A helical minibinder against PhnG

The starting design was a 90-residue minibinder of four helices, with no well-defined position on its target, the PhnG subunit of alpha-D-ribose 1-methylphosphonate 5-triphosphate synthase. All structures and binding outcomes described here were computed rather than measured.

Target: MHDLIQSRPAPHTERQHWIGVLARARRSELQPHEDALRDVEYQLIRAPEIGMTLVRGRMGGNGAPFNVGEMSVTRCVVRLADGRTGYSYLAGRDKVHAELAALADAHLQGTQQRHWLDQVITPLAQAQAERRALKEADTAATKVEFFTLVRGEN

Starting design: PSPEMLRAIQEMIEVVKEIVEEEMERKGSDVLDVEDYKRILARIMERFGIKSLEDLGRFLAVNLEYTEDDNLRNHLIDLMLVVEEMERAQ

This is the structural model for those sequences.
């Protein structure tokens, strides 16, 4: 009974939230925290690694794929001396950013979680919400333009 | 990215969304556990011809970057964490 109730529902953990926030951060938003993030003994379990993924389009009814292009992704895994493991991924090729994001994930799993949430995650999430609101305004302007065109079909 | 690239990414995301939704339907629940996510990952690897966990992690990262569906975003983060755990178990 208790095991079923406590089975890990995967969505909505606090760690998933901050990993997503860190993935969408800008390097300039993490750079001010570099000295504090690196002020710990740690190992690079997976040094920042730039990889590529192919993006393929699909043909309509035939379904034959074709290559549209490639996108760069950078990933990193660090382990702190006390065993905490931090993970990051980033679109692009910024190895330093990936390392700092992985360090932040590791710090957030420890006794100073509230400090890092308040100083790093909350400001990043706020900045990302502002960027999303601007994108939604641009999308809404596009939808208004489309809606106006449809209503003007008299 | 080009409009053509963005459209292809959106098509990828829709396929991943379909796989996640089919697993929720099979289970009869919106709440997925680690074993459910492993089944989804296997299906993603088969559907997209992905041969390694490293490539799978990169694939999921692109989907996460470009999805605007909050529910799918949460599932993608969970999928990526499962991939990381599977990689570390190797």
């Amino acid at each position: 009974m208790h095991d079923l109730i406590q089975s890990r529902p995967a969505p909505h953990t606090e760690r998933q939230h901050w990993i997503g926030v860190l993935a969408r951060a800008r390097r300039s938003e993490l750079q001010p925290h570099e000295d504090a993030l690196r002020d710990v003994e740690y190992q690079l379990i997976r040094a920042p690694e730039i990889g590529m993924t192919l993006v393929r389009g699909r043909m309509g009814g035939n379904g034959a794929p074709f290559n549209v292009g490639e996108m760069s992704v950078t990933r990193c895994v660090v382990r702190l001396a006390d065993g905490r493991t931090g993970y990051s991924y980033l679109a692009g090729r910024d190895k330093v950013h990936a390392e700092l994001a992985a360090l932040a994930d590791a710090h957030l799993q420890g006794t100073q979680q509230r400090h890092w949430l308040d100083q790093v995650i909350t400001p990043l999430a706020q900045a990302q919400a502002e960027r999303r609101a601007l994108k939604e305004a641009d999308t809404a302007a596009t939808k208004v333009e489309f809606f106006t065109l449809v209503r003007g079909e008299n | 990215p080009s409009p053509e690239m963005l459209r292809a990414i959106q098509e990828m995301i829709e396929v991943v969304k379909e796989i996640v939704e089919e697993e929720m339907e099979r289970k009869g629940s919106d709440v997925l556990d680690v074993e459910d996510y492993k089944r989804i990952l296997a299906r993603i690897m088969e559907r997209f011809g992905i041969k390694s966990l490293e490539d799978l992690g990169r694939f999921l990262a692109v989907n996460l970057e470009y999805t605007e569906d909050d529910n799918l975003r949460n599932h993608l983060i969970d999928l990526m964490l499962v991939v990381e755990e599977m990689e570390r178990a190797q």

Each variant was made from the incumbent, the best design up to that point, and compared with it. Changed residues belong to the binder, and the partners they contact belong to the target.

Benchmarked against the starting design, the L81->D variant ranked lower for predicted binding, and was dropped. It put a charge in place of a hydrophobic side chain in helix 4. Neither design settled on the target, so no contact explained the decline.

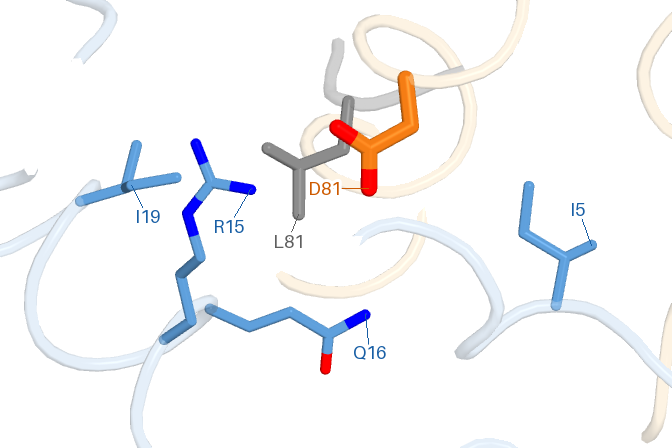
L81->D near target I5, R15, Q16 and I19, with the old side chain gray, the new one orange and target residues blue. Throughout, dashed lines are the polar contacts of just the one model drawn; the text follows the consensus of the predictions, so the two can differ.

The binder was altered by V15->I in helix 1, and its modelled grip stayed about as it was. The slightly larger isoleucine lay against the target's R58, but the change was not retained.

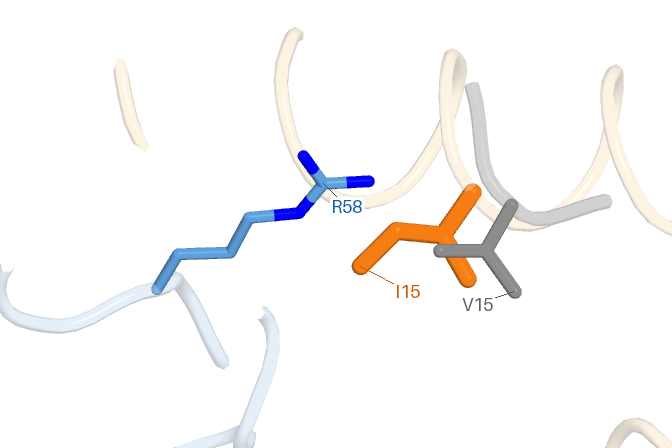
V15->I beside the target's R58.

In a word, the prediction for G57->M with R73->F was better. The binder now had a defined position: M57 in helix 3 rested on Y89 in a target strand, and F73 in helix 4 lay against G20 and R24 of a target helix. Methionine suits an aromatic partner, and glycine leaves room for a ring, but the two contributions could not be separated here. This variant became the incumbent.

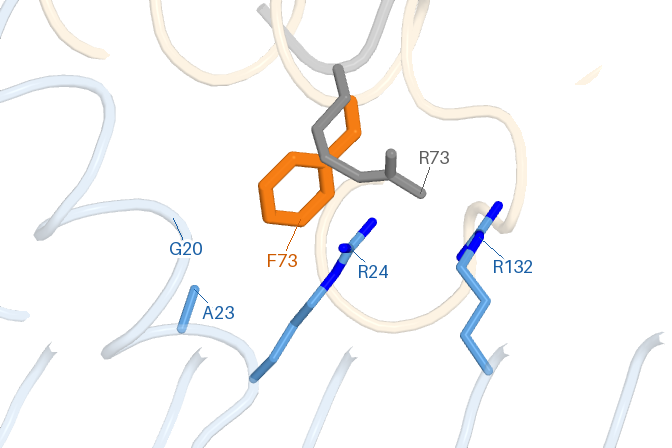
R73->F with target G20, A23, R24 and R132.

Against the incumbent, the variant combining F73->H and E87->F ranked lower for predicted binding. Histidine kept the contact with G20 but lost R24. Phenylalanine, in helix 4, only grazed R46 and R75, whereas E87 had formed a salt bridge with R75 and a hydrogen bond to Y89. Either loss could have contributed.

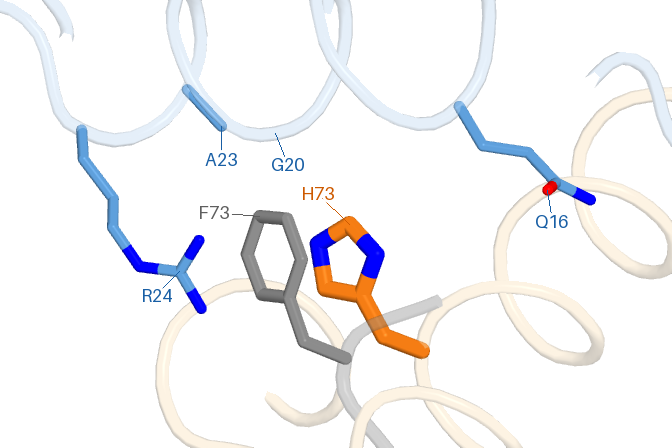
F73->H with target Q16, G20, A23 and R24.

The change M57->Y greatly loosened the modelled grip. Methionine had nestled against Y89, but with tyrosine the binder had no reliable placement. The site probably accommodated a flexible chain more readily than a broad, rigid ring.

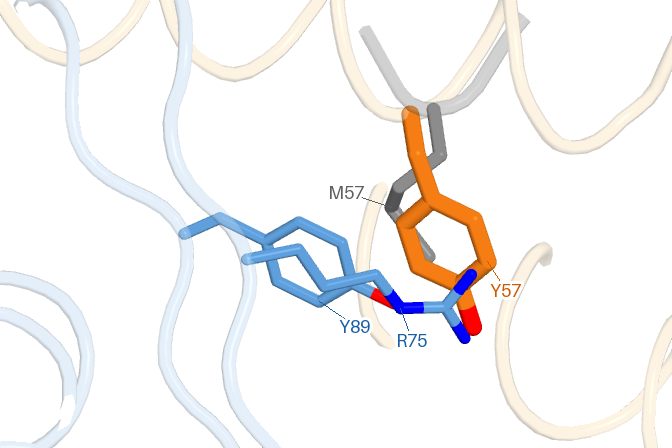
M57->Y with target R75 and Y89.

For D33->I with R58->F, the computed verdict was far worse. The loop residue D33 had no lasting partner, while the binder's R58, in helix 3, had stretched across G51 and V73. The variant lost its defined position, perhaps because a ring fitted that strand surface poorly, though the loop change could also have been responsible.

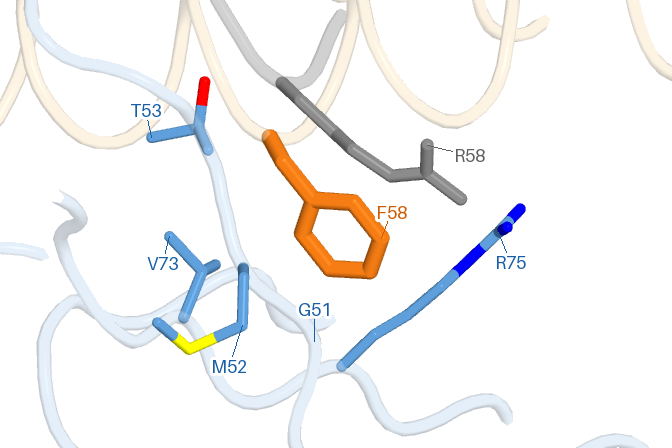
R58->F with target G51, M52, T53, V73 and R75.

The variant carrying M12->Q and M80->I ranked above the incumbent for predicted binding, and replaced it. In helix 1, glutamine preserved methionine's contact with V55 and added a hydrogen bond to the backbone of R56, against which the binder's F48 now also rested. In helix 4, I80 gave up the contact M80 had made with Y89. Glutamine can satisfy a strand's exposed backbone groups, a plausible source of the gain, but neither change was tested alone.

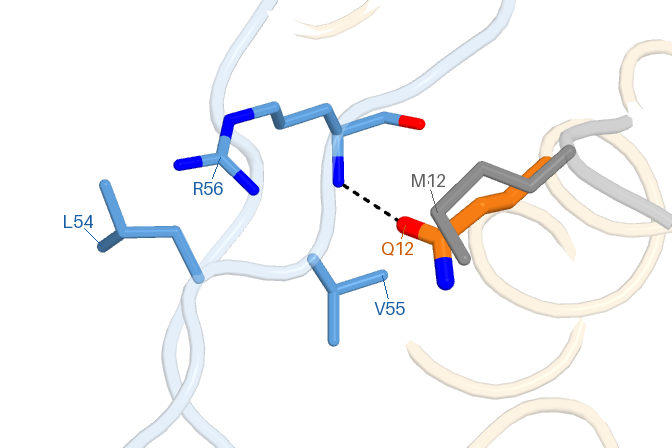
M12->Q with target L54, V55 and R56.

With F73->Q, the modelled grip remained much the same, and the incumbent stayed. Glutamine merely brushed G20 and R24, and the binder's E65 left A91. In possible compensation, the binder's L64 met A23 and hydrogen-bonded to R24 through its backbone, while I80 reached Y89. The ring appeared dispensable.

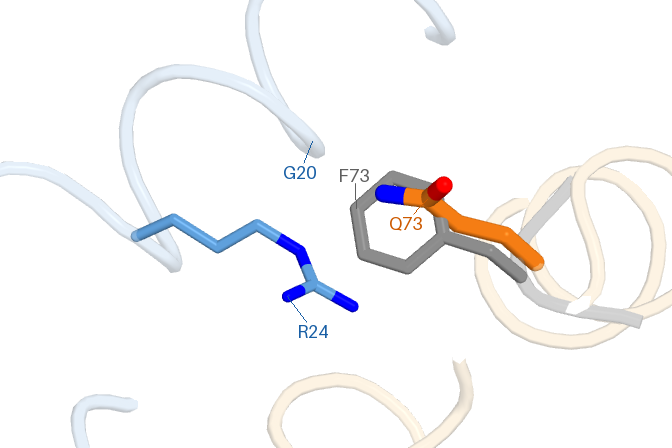
F73->Q with target G20 and R24.

Summed up briefly, A8->T with F48->Y was predicted to be far worse. In helix 1, A8 had touched V68, and threonine also reached V55 and R56. Tyrosine, in helix 2, kept phenylalanine's packing and backbone hydrogen bond with R56. The binder shifted, however. Its R47 engaged the target's R58 and I80 met Y89, but E11 lost its hydrogen bond to that arginine's backbone and E68 its salt bridge with K135. Added bulk may have displaced the binder from a better fit.

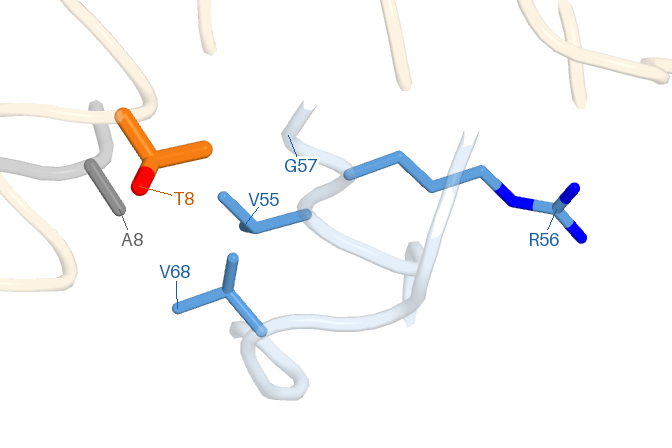
A8->T with target V55, R56, G57 and V68.

Compared with the incumbent, the R58->E variant ranked far lower for predicted binding. Arginine had lain along G51, T53 and V73, whereas glutamate left the complex without a dependable arrangement. Together with the phenylalanine variant, this suggested a need for arginine's long, flexible chain, its charge, or both.

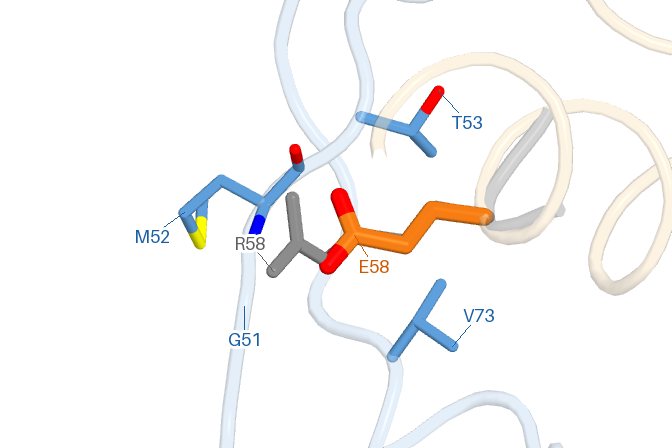
R58->E with target G51, M52, T53 and V73.

The binder was altered by Y66->L and E84->D, and its modelled grip weakened sharply. Y66 in helix 3 had covered M71, while E84 in helix 4 had paired with R15 and leaned on Y87. No settled position remained. Both replacements were shorter, so either may have failed to reach its partners.

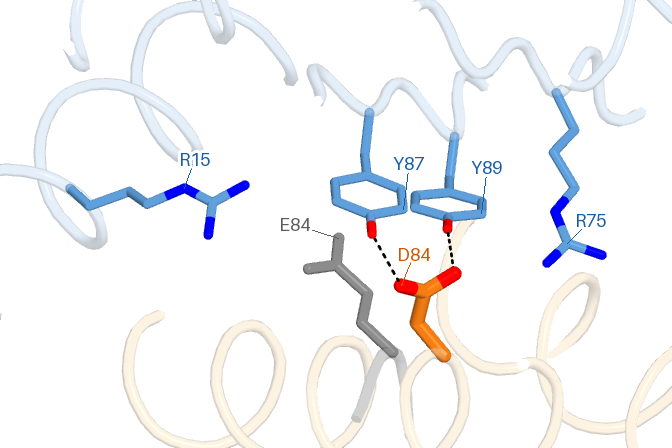
E84->D with target R15, R75, Y87 and Y89.

The one-word forecast for D33->N with M57->G was worse. Position 33 had no persistent contact before or after, while glycine surrendered the packing on Y89. The binder moved, separating its F48 from R56 and its E84 from R15. Although the changes came together, the result was consistent with methionine serving as an anchor.

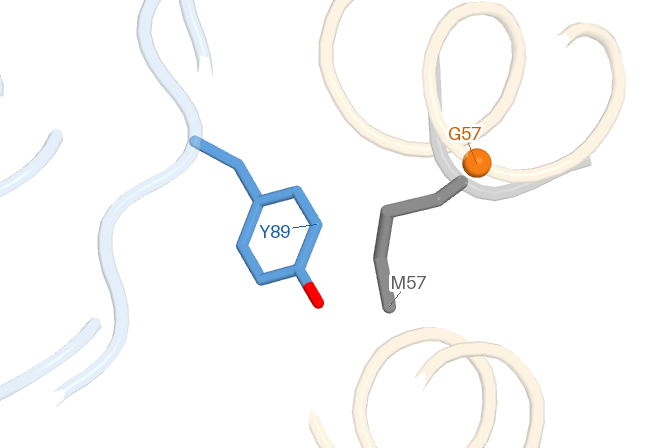
M57->G beside target Y89.

The F73->R variant ranked about equally with the incumbent for predicted binding, and was not adopted. Arginine exchanged the packing on G20 and R24 for a positive charge close to R24 and R132. The binder's E65 left A91 but hydrogen-bonded to R24 through its backbone, L64 met A23, and I80 met Y89, perhaps offsetting any repulsion. Since the original residue served as well here, the earlier paired gain more likely came from M57.

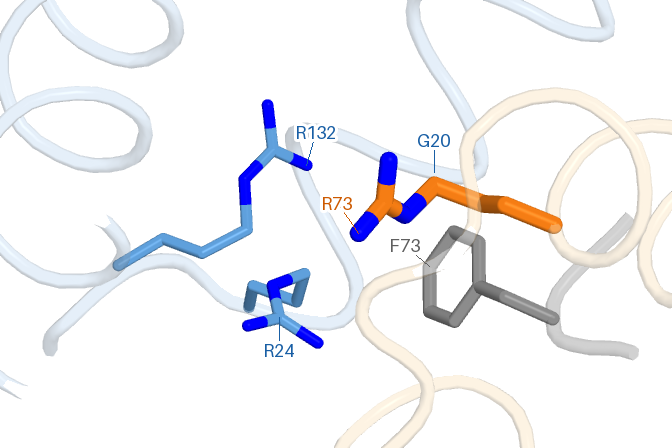
F73->R with target G20, R24 and R132.

The change E68->T, in the loop before helix 4, loosened the modelled grip. Glutamate had made a salt bridge with K135 and, through its backbone, a hydrogen bond to R132. Threonine only skimmed R24, and presumably lacked the charge and reach this basic patch favored.

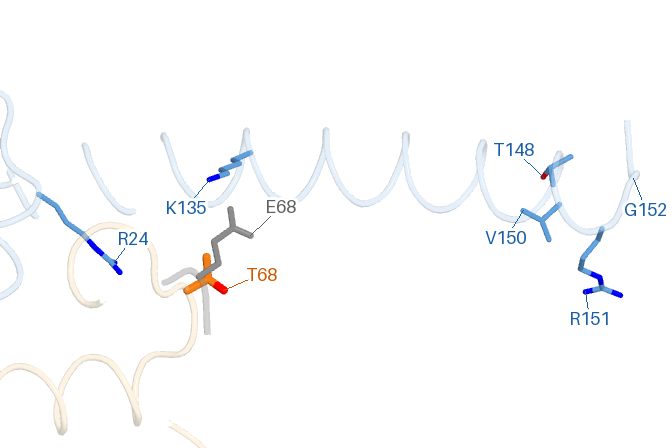
E68->T with target R24, K135, T148, V150, R151 and G152.

Put shortly, the prediction for E85->F in helix 4 was far worse. Neither side chain held a regular target contact. Elsewhere I80 met Y89, and the binder's R88 approached the target's R79. Repulsion between those arginines may have mattered, but the contacts did not account well for so large a decline.

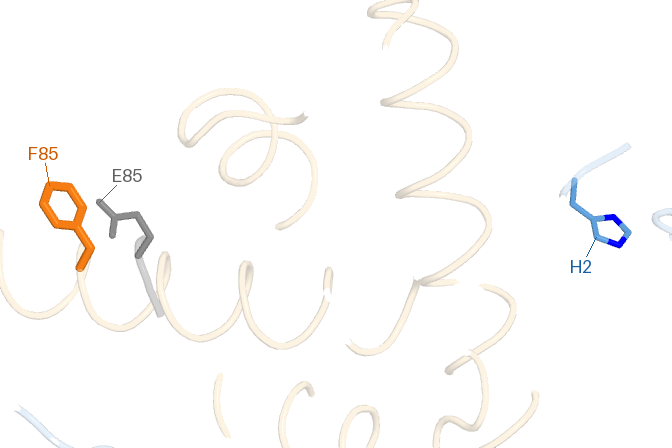
E85->F with the target's H2.

Set beside the incumbent, the variant with E11->S and E85->N ranked far lower for predicted binding. Serine in helix 1 scarcely reached the target's R58, whose backbone had hydrogen-bonded to E11, and position 85 again had no fixed partner. The binder's own R58 left T53, although I80 and E84 gained contacts with Y89. Both variants lacking E85 had fared poorly, so the loss could not be assigned to serine alone.

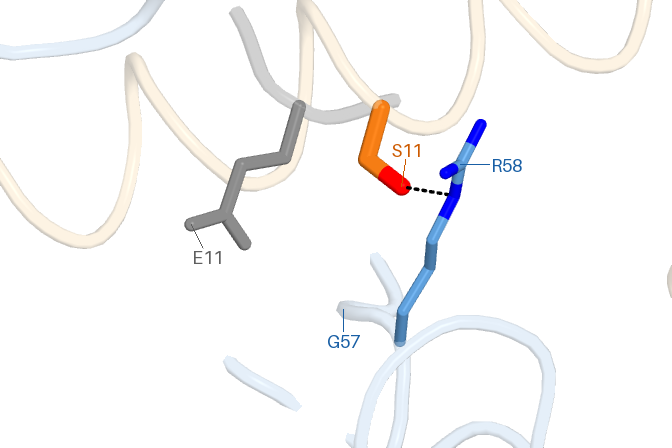
E11->S with the target's G57 and R58.

The binder was altered by A61->M in helix 3, and its modelled grip tightened greatly. Alanine had touched only Y89, whereas methionine spread across V73, R75, Y89 and L90. Around it, M57 gained R75, I80 met Y89, and the binder's R58 hydrogen-bonded to the backbone of M52. The longer nonpolar chain apparently filled space that alanine had left empty, and the change was kept.

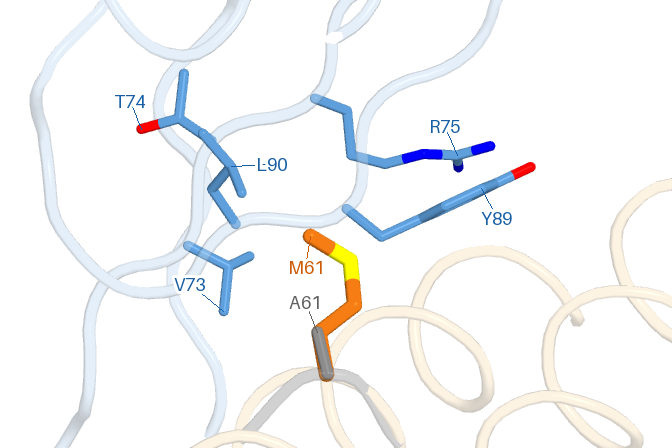
A61->M with target V73, T74, R75, Y89 and L90.

This variant was the best overall. It carried M12->Q, G57->M, A61->M, R73->F and M80->I, had a confidently modelled interface, and was predicted to bind far better than the starting design.

Final design: PSPEMLRAIQEQIEVVKEIVEEEMERKGSDVLDVEDYKRILARIMERFGIKSLEDLMRFLMVNLEYTEDDNLFNHLIDLILVVEEMERAQ

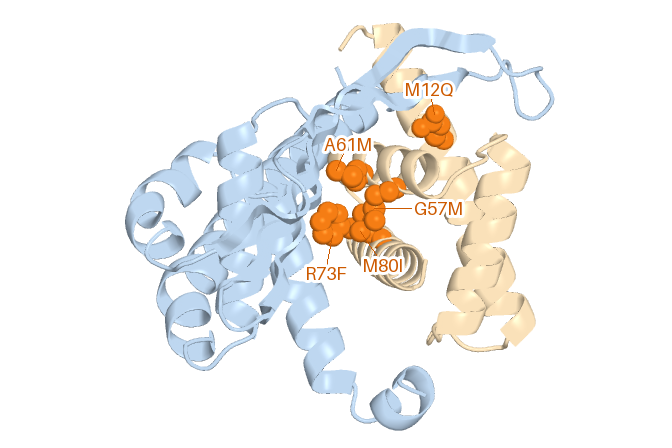
The final complex, with the target pale blue, the binder pale orange and side chains that differ from the start as orange spheres.

For this target, the predictions favored flexible nonpolar side chains on the strand surface around V73, R75 and Y89, supplied by methionines at binder positions 57 and 61. Beside them they favored arginine at 58, lying over G51 and T53. The designs that fared best also kept Y66 on the target's M71, a small alanine at 8 against V68, and E11 and Q12 hydrogen-bonded to the backbone of the target's R58 and R56, although these positions were only tested in paired changes.

Around that core, the predictions favored acidic side chains facing the target's basic residues: E68 with K135 and, on less direct evidence, E84 with R15 and E87 with R75. Position 73 tolerated phenylalanine, glutamine or arginine. The predictions argued against tyrosine or glycine at 57, glutamate and probably phenylalanine at 58, shortening the interface glutamates, and replacing E85, even though it had no steady partner.